Designing a minibinder for ribosomal protein L35Ae

The target is 50S ribosomal protein L35Ae from Conexivisphaera calida.

Target sequence: MGPSMRAIIVGYRRGPGKIYQDVALVRVLSWDRSTDLRGWNVVAVDAKGNRYEGIVIRRHGNGDVVRVRFKPNLPGQMIGHPVDMQPGPNMKAN

Starting binder, the first template: DEDGPNSEKGQLYRRMRPLFEQWFADRDEINRVAAEKGLSEKERLALLRARLKAYIKERDALAAKVRAQIRAEQ

Predicted starting complex, target first:
Amino acid sequence: MGPSMRAIIVGYRRGPGKIYQDVALVRVLSWDRSTDLRGWNVVAVDAKGNRYEGIVIRRHGNGDVVRVRFKPNLPGQMIGHPVDMQPGPNMKAN
Amino acid sequence: DEDGPNSEKGQLYRRMRPLFEQWFADRDEINRVAAEKGLSEKERLALLRARLKAYIKERDALAAKVRAQIRAEQ
């Protein structure tokens, strides 16, 4: 089984006086937090056709948000954009 | 926390869920029709980009409305 998840970009990771521009926050639709999403691939495409790929780093907080490192960095207008998530290339369904 | 499920942002995204679900449904339908009719990759991407532009406008309008509703209820 190759489950996919659907999600929305909701912002960037922040620290004291800092925004981590390569780390986006992504809110996962219909995620019950039992599935470990670390290492999953995330794909975003903007209205101009530019493609951004990221990898889930870990959970963010106690809700349904994960941290995703994108290359290249997401531009600010991507906040609110829909994304698709899939297990990474080394992950296999059991 | 600003990103938690009970935060204003969490409430906003929860109430906007039907819009998000509609985007994914429309995206899937465009891909299905493109395959069925044998549309070129260029034609398929043009349809997807047009729908994404419309989604952005709908999202911004709904977000403003829902944000105002949440604040009025606080």
């Amino acid at each position: 089984m190759g489950p996919s998840m659907r999600a929305i970009i909701v912002g960037y990771r922040r620290g004291p006086g800092k925004i981590y521009q390569d780390v986006a926050l992504v809110r996962v639709l219909s995620w019950d937090r039992s599935t470990d999403l670390r290492g999953w691939n995330v794909v975003a495409v903007d209205a101009k056709g530019n493609r951004y790929e990221g990898i889930v780093i870990r959970r963010h907080g106690n809700g349904d948000v994960v941290r995703v490192r994108f290359k290249p960095n997401l531009p600010g207008q991507m906040i609110g954009h829909p994304v698709d998530m899939q297990p990474g290339p080394n992950m296999k369904a059991n | 926390d600003e990103d938690g499920p009970n935060s204003e942002k969490g409430q906003l995204y929860r109430r906007m869920r039907p819009l998000f679900e509609q985007w994914f449904a429309d995206r899937d339908e465009i891909n299905r029709v493109a395959a069925e009719k044998g549309l070129s990759e260029k034609e398929r991407l043009a349809l997807l980009r047009a729908r994404l532009k419309a989604y952005i406008k709908e999202r911004d309008a709904l977000a403003a409305k829902v944000r105002a509703q949440i604040r009025a209820e606080q």

All structures and binding outcomes here are computed, and none has been measured.

Q: In the binder, K9 (first helix) hydrogen-bonds to the backbone of target V10, and R59 (second helix) to the backbone of target I79 and G80. Would K9S with R59N make a stronger or weaker candidate?

A: Much weaker, the prediction says. S9 only grazes V10, and N59 rests on G80 without either hydrogen bond. The shorter side chains probably cannot reach the backbone.

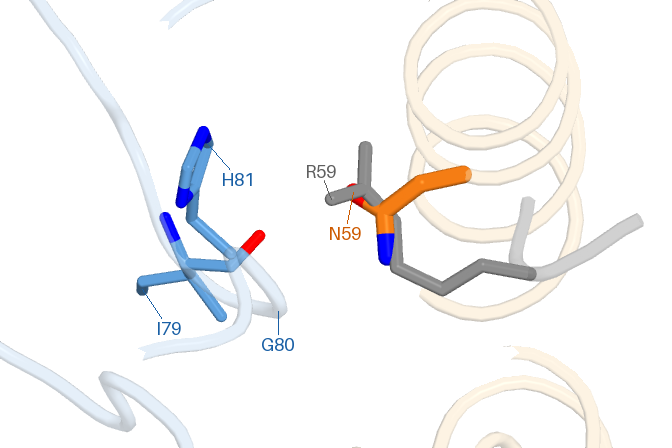
R59N near target I79, G80 and H81, with the old side chain gray, the new one orange and target residues blue. Only one of the repeated predictions is pictured each time, with dashes for its possible hydrogen bonds; the text counts only contacts that most of the models share.

Q: On the first helix, binder Y13 lies against target I8, V10 and R27, while R17 touches target L29 and hydrogen-bonds to S30. Which binds more tightly, the Y13K/R17S candidate or the template?

A: The template is predicted to, by far. The candidate cannot be placed reliably. Losing an aromatic cover for this largely nonpolar patch may matter, though either replacement could be responsible.

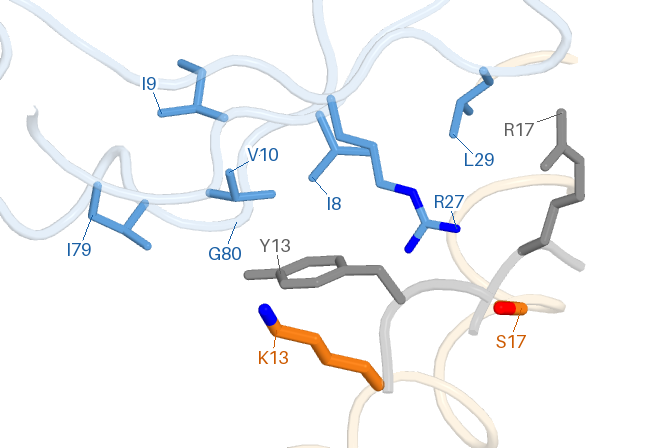
Y13K and R17S near target I8, V10, R27 and L29.

Q: Binder D3, in the opening loop, hydrogen-bonds to target R27 and H60. F24, on the first helix, contacts target R6, L29, P82 and V83. Does D3S with F24E enhance affinity?

A: No, predicted affinity falls sharply, and no dependable binding arrangement emerges. A carboxylate among nonpolar side chains is probably costly, and the loop may lose its hold too.

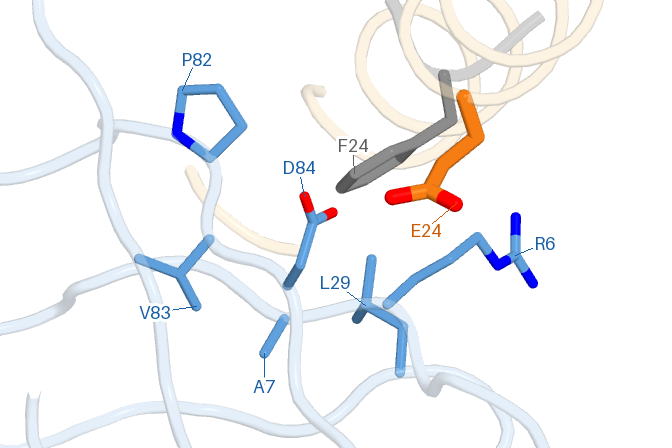
F24E near target R6, L29, P82 and V83.

Q: Binder N6, in the loop, has no lasting target contact, and Y13 covers target I8, V10 and R27. Would N6D with Y13F be stronger or weaker?

A: Stronger, it seems from the prediction, so this becomes the template. F13 keeps those partners and adds L29, although binder K9 loses its hydrogen bond. A ring without a hydroxyl may suit the patch better. D6 makes no steady contact, but could contribute indirectly.

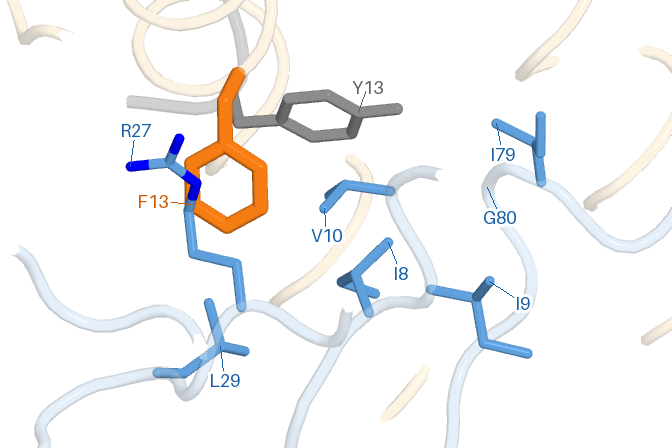
Y13F near target I8, V10, R27 and L29.

Q: Binder R17 touches target L29, and F20, a helical turn along, touches I8 and L29. Between R17L/F20Y and the template, which binds more tightly?

A: Neither; they look equivalent in the model, and the template stays. L17 only brushes L29, while Y20 keeps I8 but loses L29. Retaining an aromatic ring may be enough here.

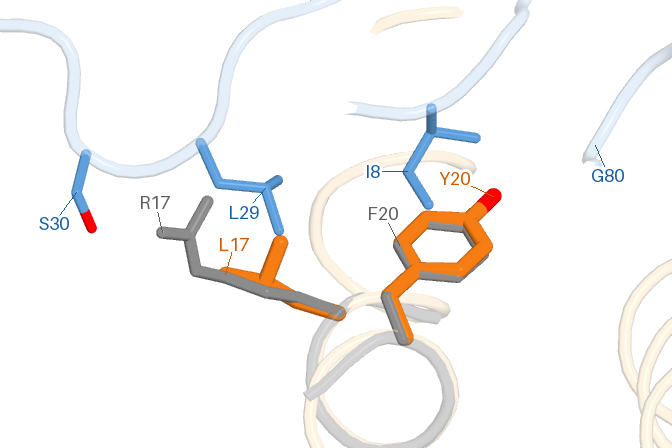
R17L and F20Y near target I8, L29 and S30.

Q: Binder F24 sits against target R6, L29 and P82. Nearby, binder R27 forms a salt bridge with target D84, close to the like-charged R6. Does F24M with R27K improve affinity?

A: No, computed affinity is greatly diminished, and the binder's placement is uncertain. Both replacements preserve general character, so the flat shapes of the ring and guanidinium group may matter.

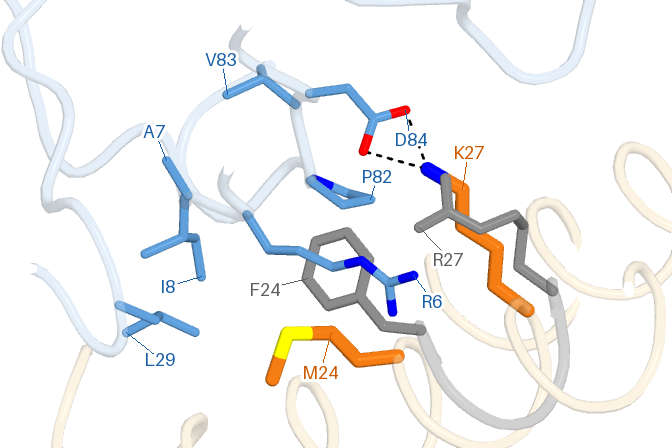
F24M and R27K near target R6, L29, P82 and D84.

Q: Binder F13 spans target I8, V10, R27 and L29, and R17 also meets L29. Is F13Q with R17I a stronger or weaker candidate?

A: Far weaker, as modelled. Q13 touches V10 and hydrogen-bonds to target R27, but gives up I8 and L29, and I17 finds no steady partner. Binder K9 regains its hydrogen bond, yet polar bonds apparently cannot make up for the lost nonpolar contact.

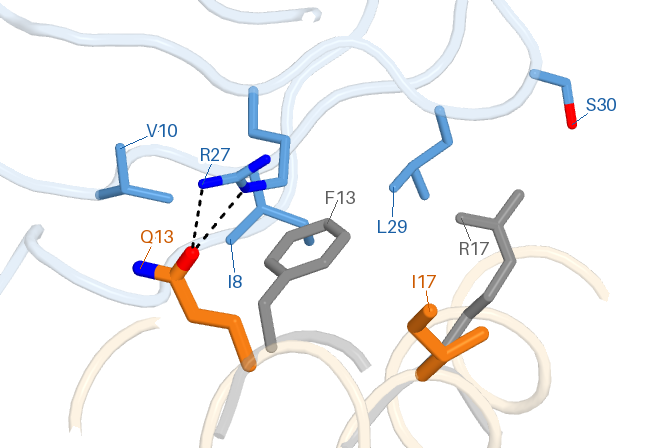
F13Q and R17I near target I8, V10, R27 and L29.

Q: Binder G4, in the loop, and G10, in the first helix, have no consistent target contacts. Which holds the target more tightly, G4D/G10S or the template?

A: The candidate is predicted to, and becomes the new template. D4 has no steady partner and S10 only skims target R27. However, binder E2 now touches target L25 and makes a backbone hydrogen bond to R27, while D3 meets G61. Replacing flexible glycines may steady the loop and helix.

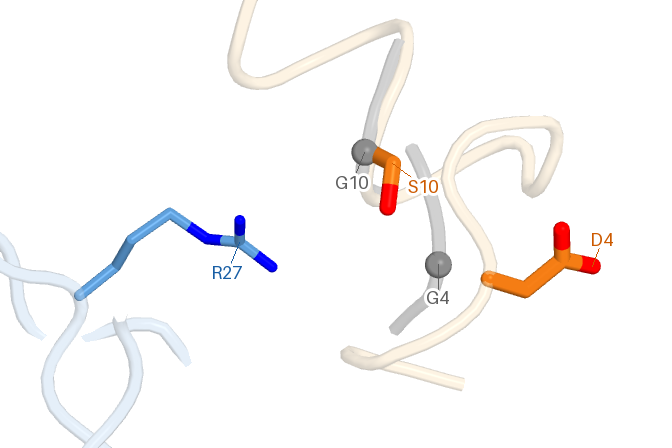
G4D and G10S near target R27.

Q: On the second helix, binder L52 nestles against target D46, A47, H81 and P82. Y55 touches P82 and hydrogen-bonds to the backbone of G80. Does L52F with Y55Q raise affinity?

A: No, it is predicted to drop steeply. F52 keeps only H81, Q55 has no lasting contact, and binder E2 and F13 also lose contacts. The bulkier ring may fit poorly, while glutamine probably lacks tyrosine's reach.

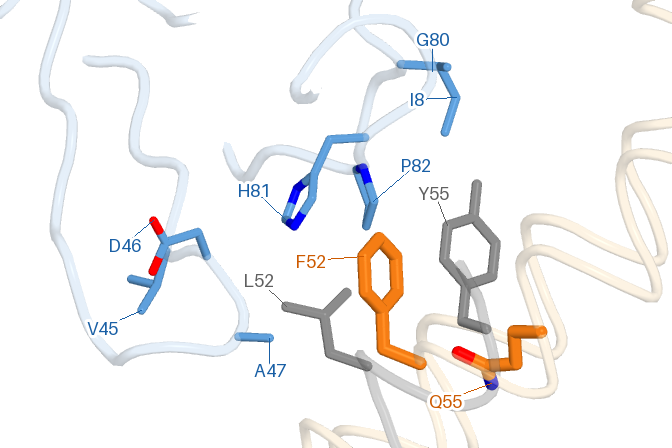
L52F and Y55Q near target D46, A47, G80, H81 and P82.

Q: Binder F13 covers the patch around target I8, and binder R27 pairs with target D84. Would F13V with R27K be stronger or weaker?

A: Much weaker, the model suggests. K27 keeps the salt bridge, but V13 reaches only target R27, losing I8, V10 and L29. Valine is probably too small, though lysine may share the blame.

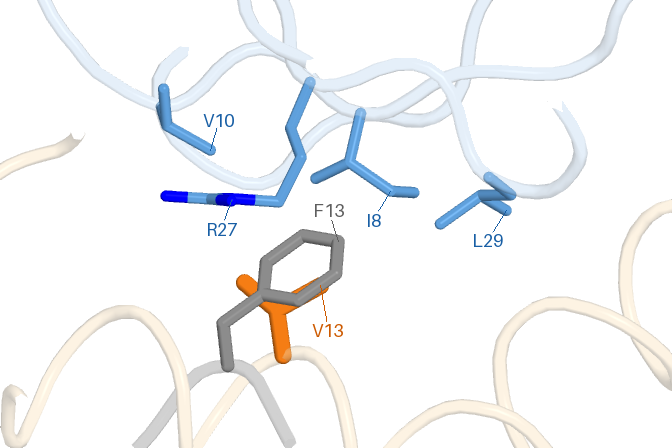
F13V near target I8, V10, R27 and L29.

Q: In this template, binder R17 touches target L29 and hydrogen-bonds to its backbone, while L45, on the second helix, has no steady contact. Which binds more tightly, R17L/L45K or the template?

A: Their predicted binding is about equal, so the template is kept. L17 makes only glancing contact with L29, and K45 no lasting contact. The arginine's hydrogen bond appears dispensable.

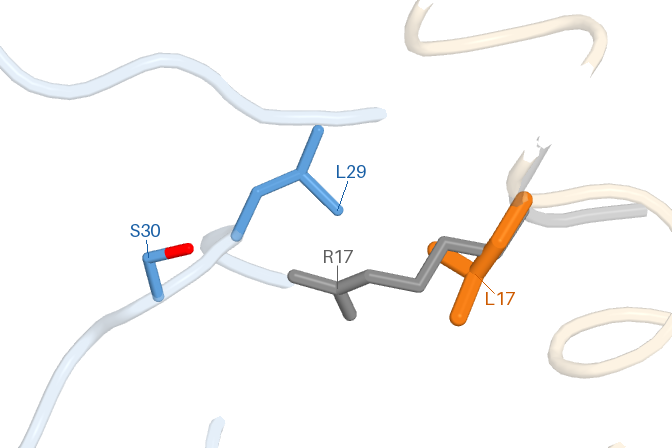
R17L near target L29 and S30.

Q: Binder R17 meets target L29, and F20 lies across I8 and L29. Does R17L with F20V enhance affinity?

A: No, expected affinity is much lower. L17 grazes L29, V20 keeps only I8, and the binder's loop loses several contacts. Since R17L was tolerated in other pairings, the missing ring at position 20 is the likelier cause.

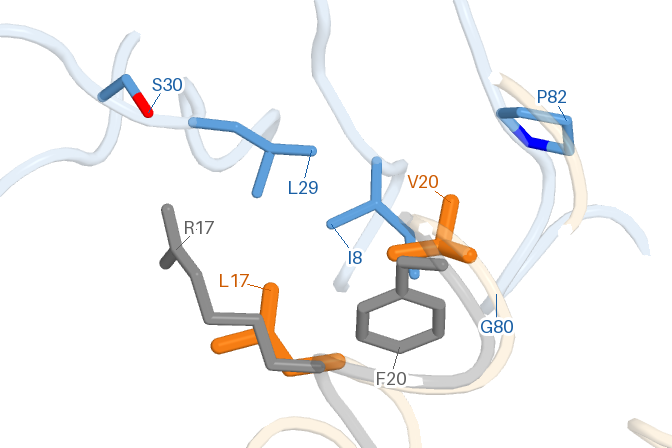
R17L and F20V near target I8 and L29.

Q: Binder R17 hydrogen-bonds to the backbone of target L29, and K53, on the second helix, leans on target A47. Would R17Q with K53Y strengthen or weaken the candidate?

A: It is predicted to weaken it. Q17 scarcely reaches L29, and Y53 still meets A47. Leucine lost the same hydrogen bond without evident cost, so these contacts do not explain the decline.

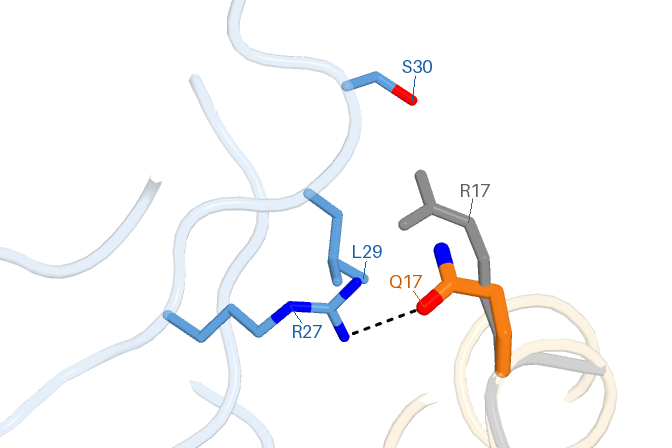
R17Q near target R27, L29 and S30.

Q: Binder F20 contacts target I8 and L29, and L52 contacts D46, A47, H81 and P82. Which is the tighter binder, F20M/L52F or the template?

A: The template, by a wide predicted margin. The model finds no trustworthy position for the candidate. Losing one ring and crowding in another could each disturb the fit.

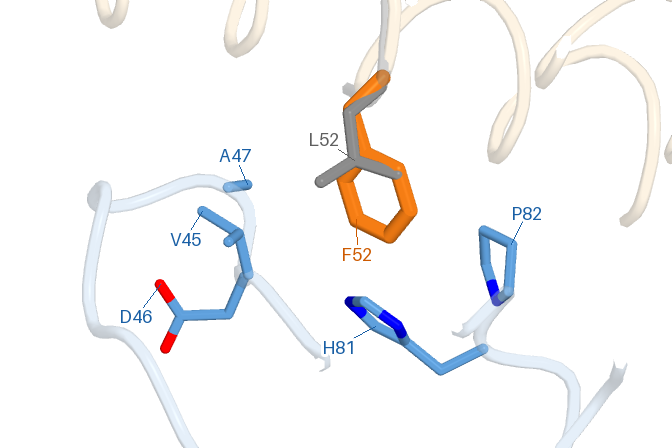
L52F near target D46, A47, H81 and P82.

Q: On the first helix, binder F20 touches target I8 and L29, and W23 rests on target P82. Does F20W with W23I increase affinity?

A: No, modelled affinity falls a long way. W20 adds target R27 to its partners and I23 still touches P82, but binder E2 and D3 lose contacts. The larger ring may shift the binder, or isoleucine may cover proline less well.

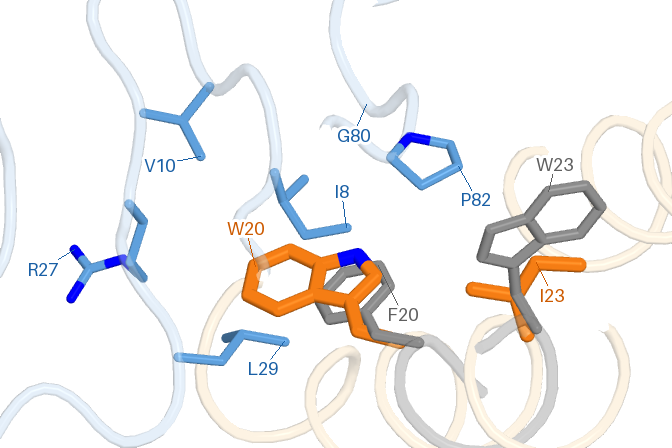
F20W and W23I near target I8, R27, L29 and P82.

Q: Binder L52 and Y55 both touch target P82, and Y55 hydrogen-bonds to the backbone of G80. Would L52F with Y55P be stronger or weaker?

A: Far weaker in the prediction, with no reliable placement. Proline cannot supply that hydrogen bond and probably distorts the helix, while F52 may again fit poorly.

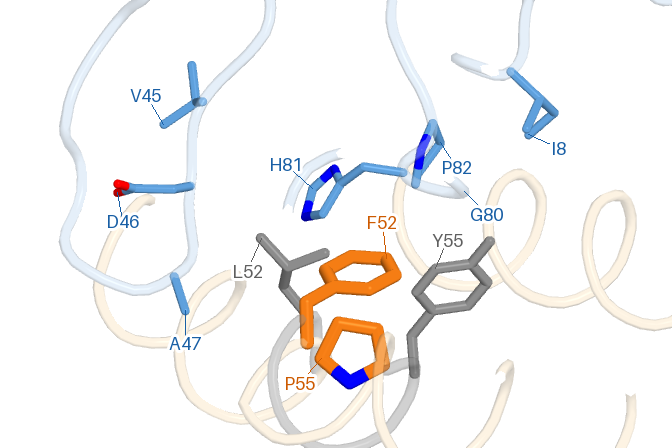
L52F and Y55P near target D46, A47, G80 and P82.

The best design carries G4D, N6D, G10S and Y13F. It is predicted to bind far better than the starting binder, with a confidently modelled interface.

Final sequence: DEDDPDSEKSQLFRRMRPLFEQWFADRDEINRVAAEKGLSEKERLALLRARLKAYIKERDALAAKVRAQIRAEQ

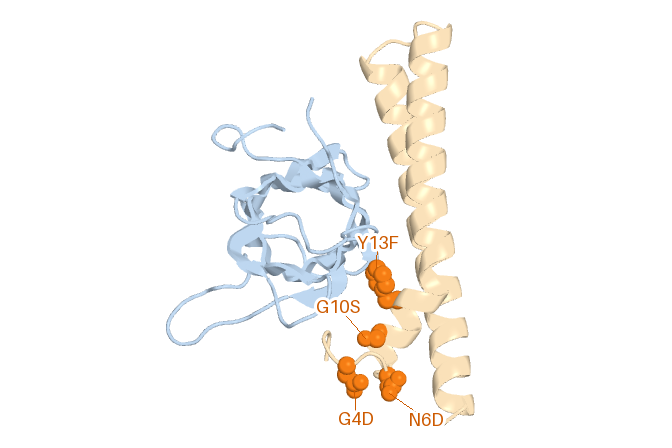
The final complex, with the target pale blue, the binder pale orange and side chains that differ from the start as orange spheres.

The predictions favor aromatic cover for the target's nonpolar strand surface and neighboring L29: binder F13 over I8 and V10, phenylalanine or tyrosine at 20 beside I8, and F24 between L29 and P82. Around target P82 and G80, they favor keeping binder W23, L52, Y55 and R59, the last two donating hydrogen bonds to the target's backbone. Binder R27 and D28 supply complementary charges for target D84 and R6.

The predictions also favor the glycine replacements D4 and S10, with binder E2 and D3 lying against target L25 and G61. Positions 17 and 45 look more forgiving. They disfavor small or polar residues at 13, nonaromatic residues at 20 and 24, phenylalanine at 52 and proline at 55. Because replacements came in pairs, each single-position preference remains an inference.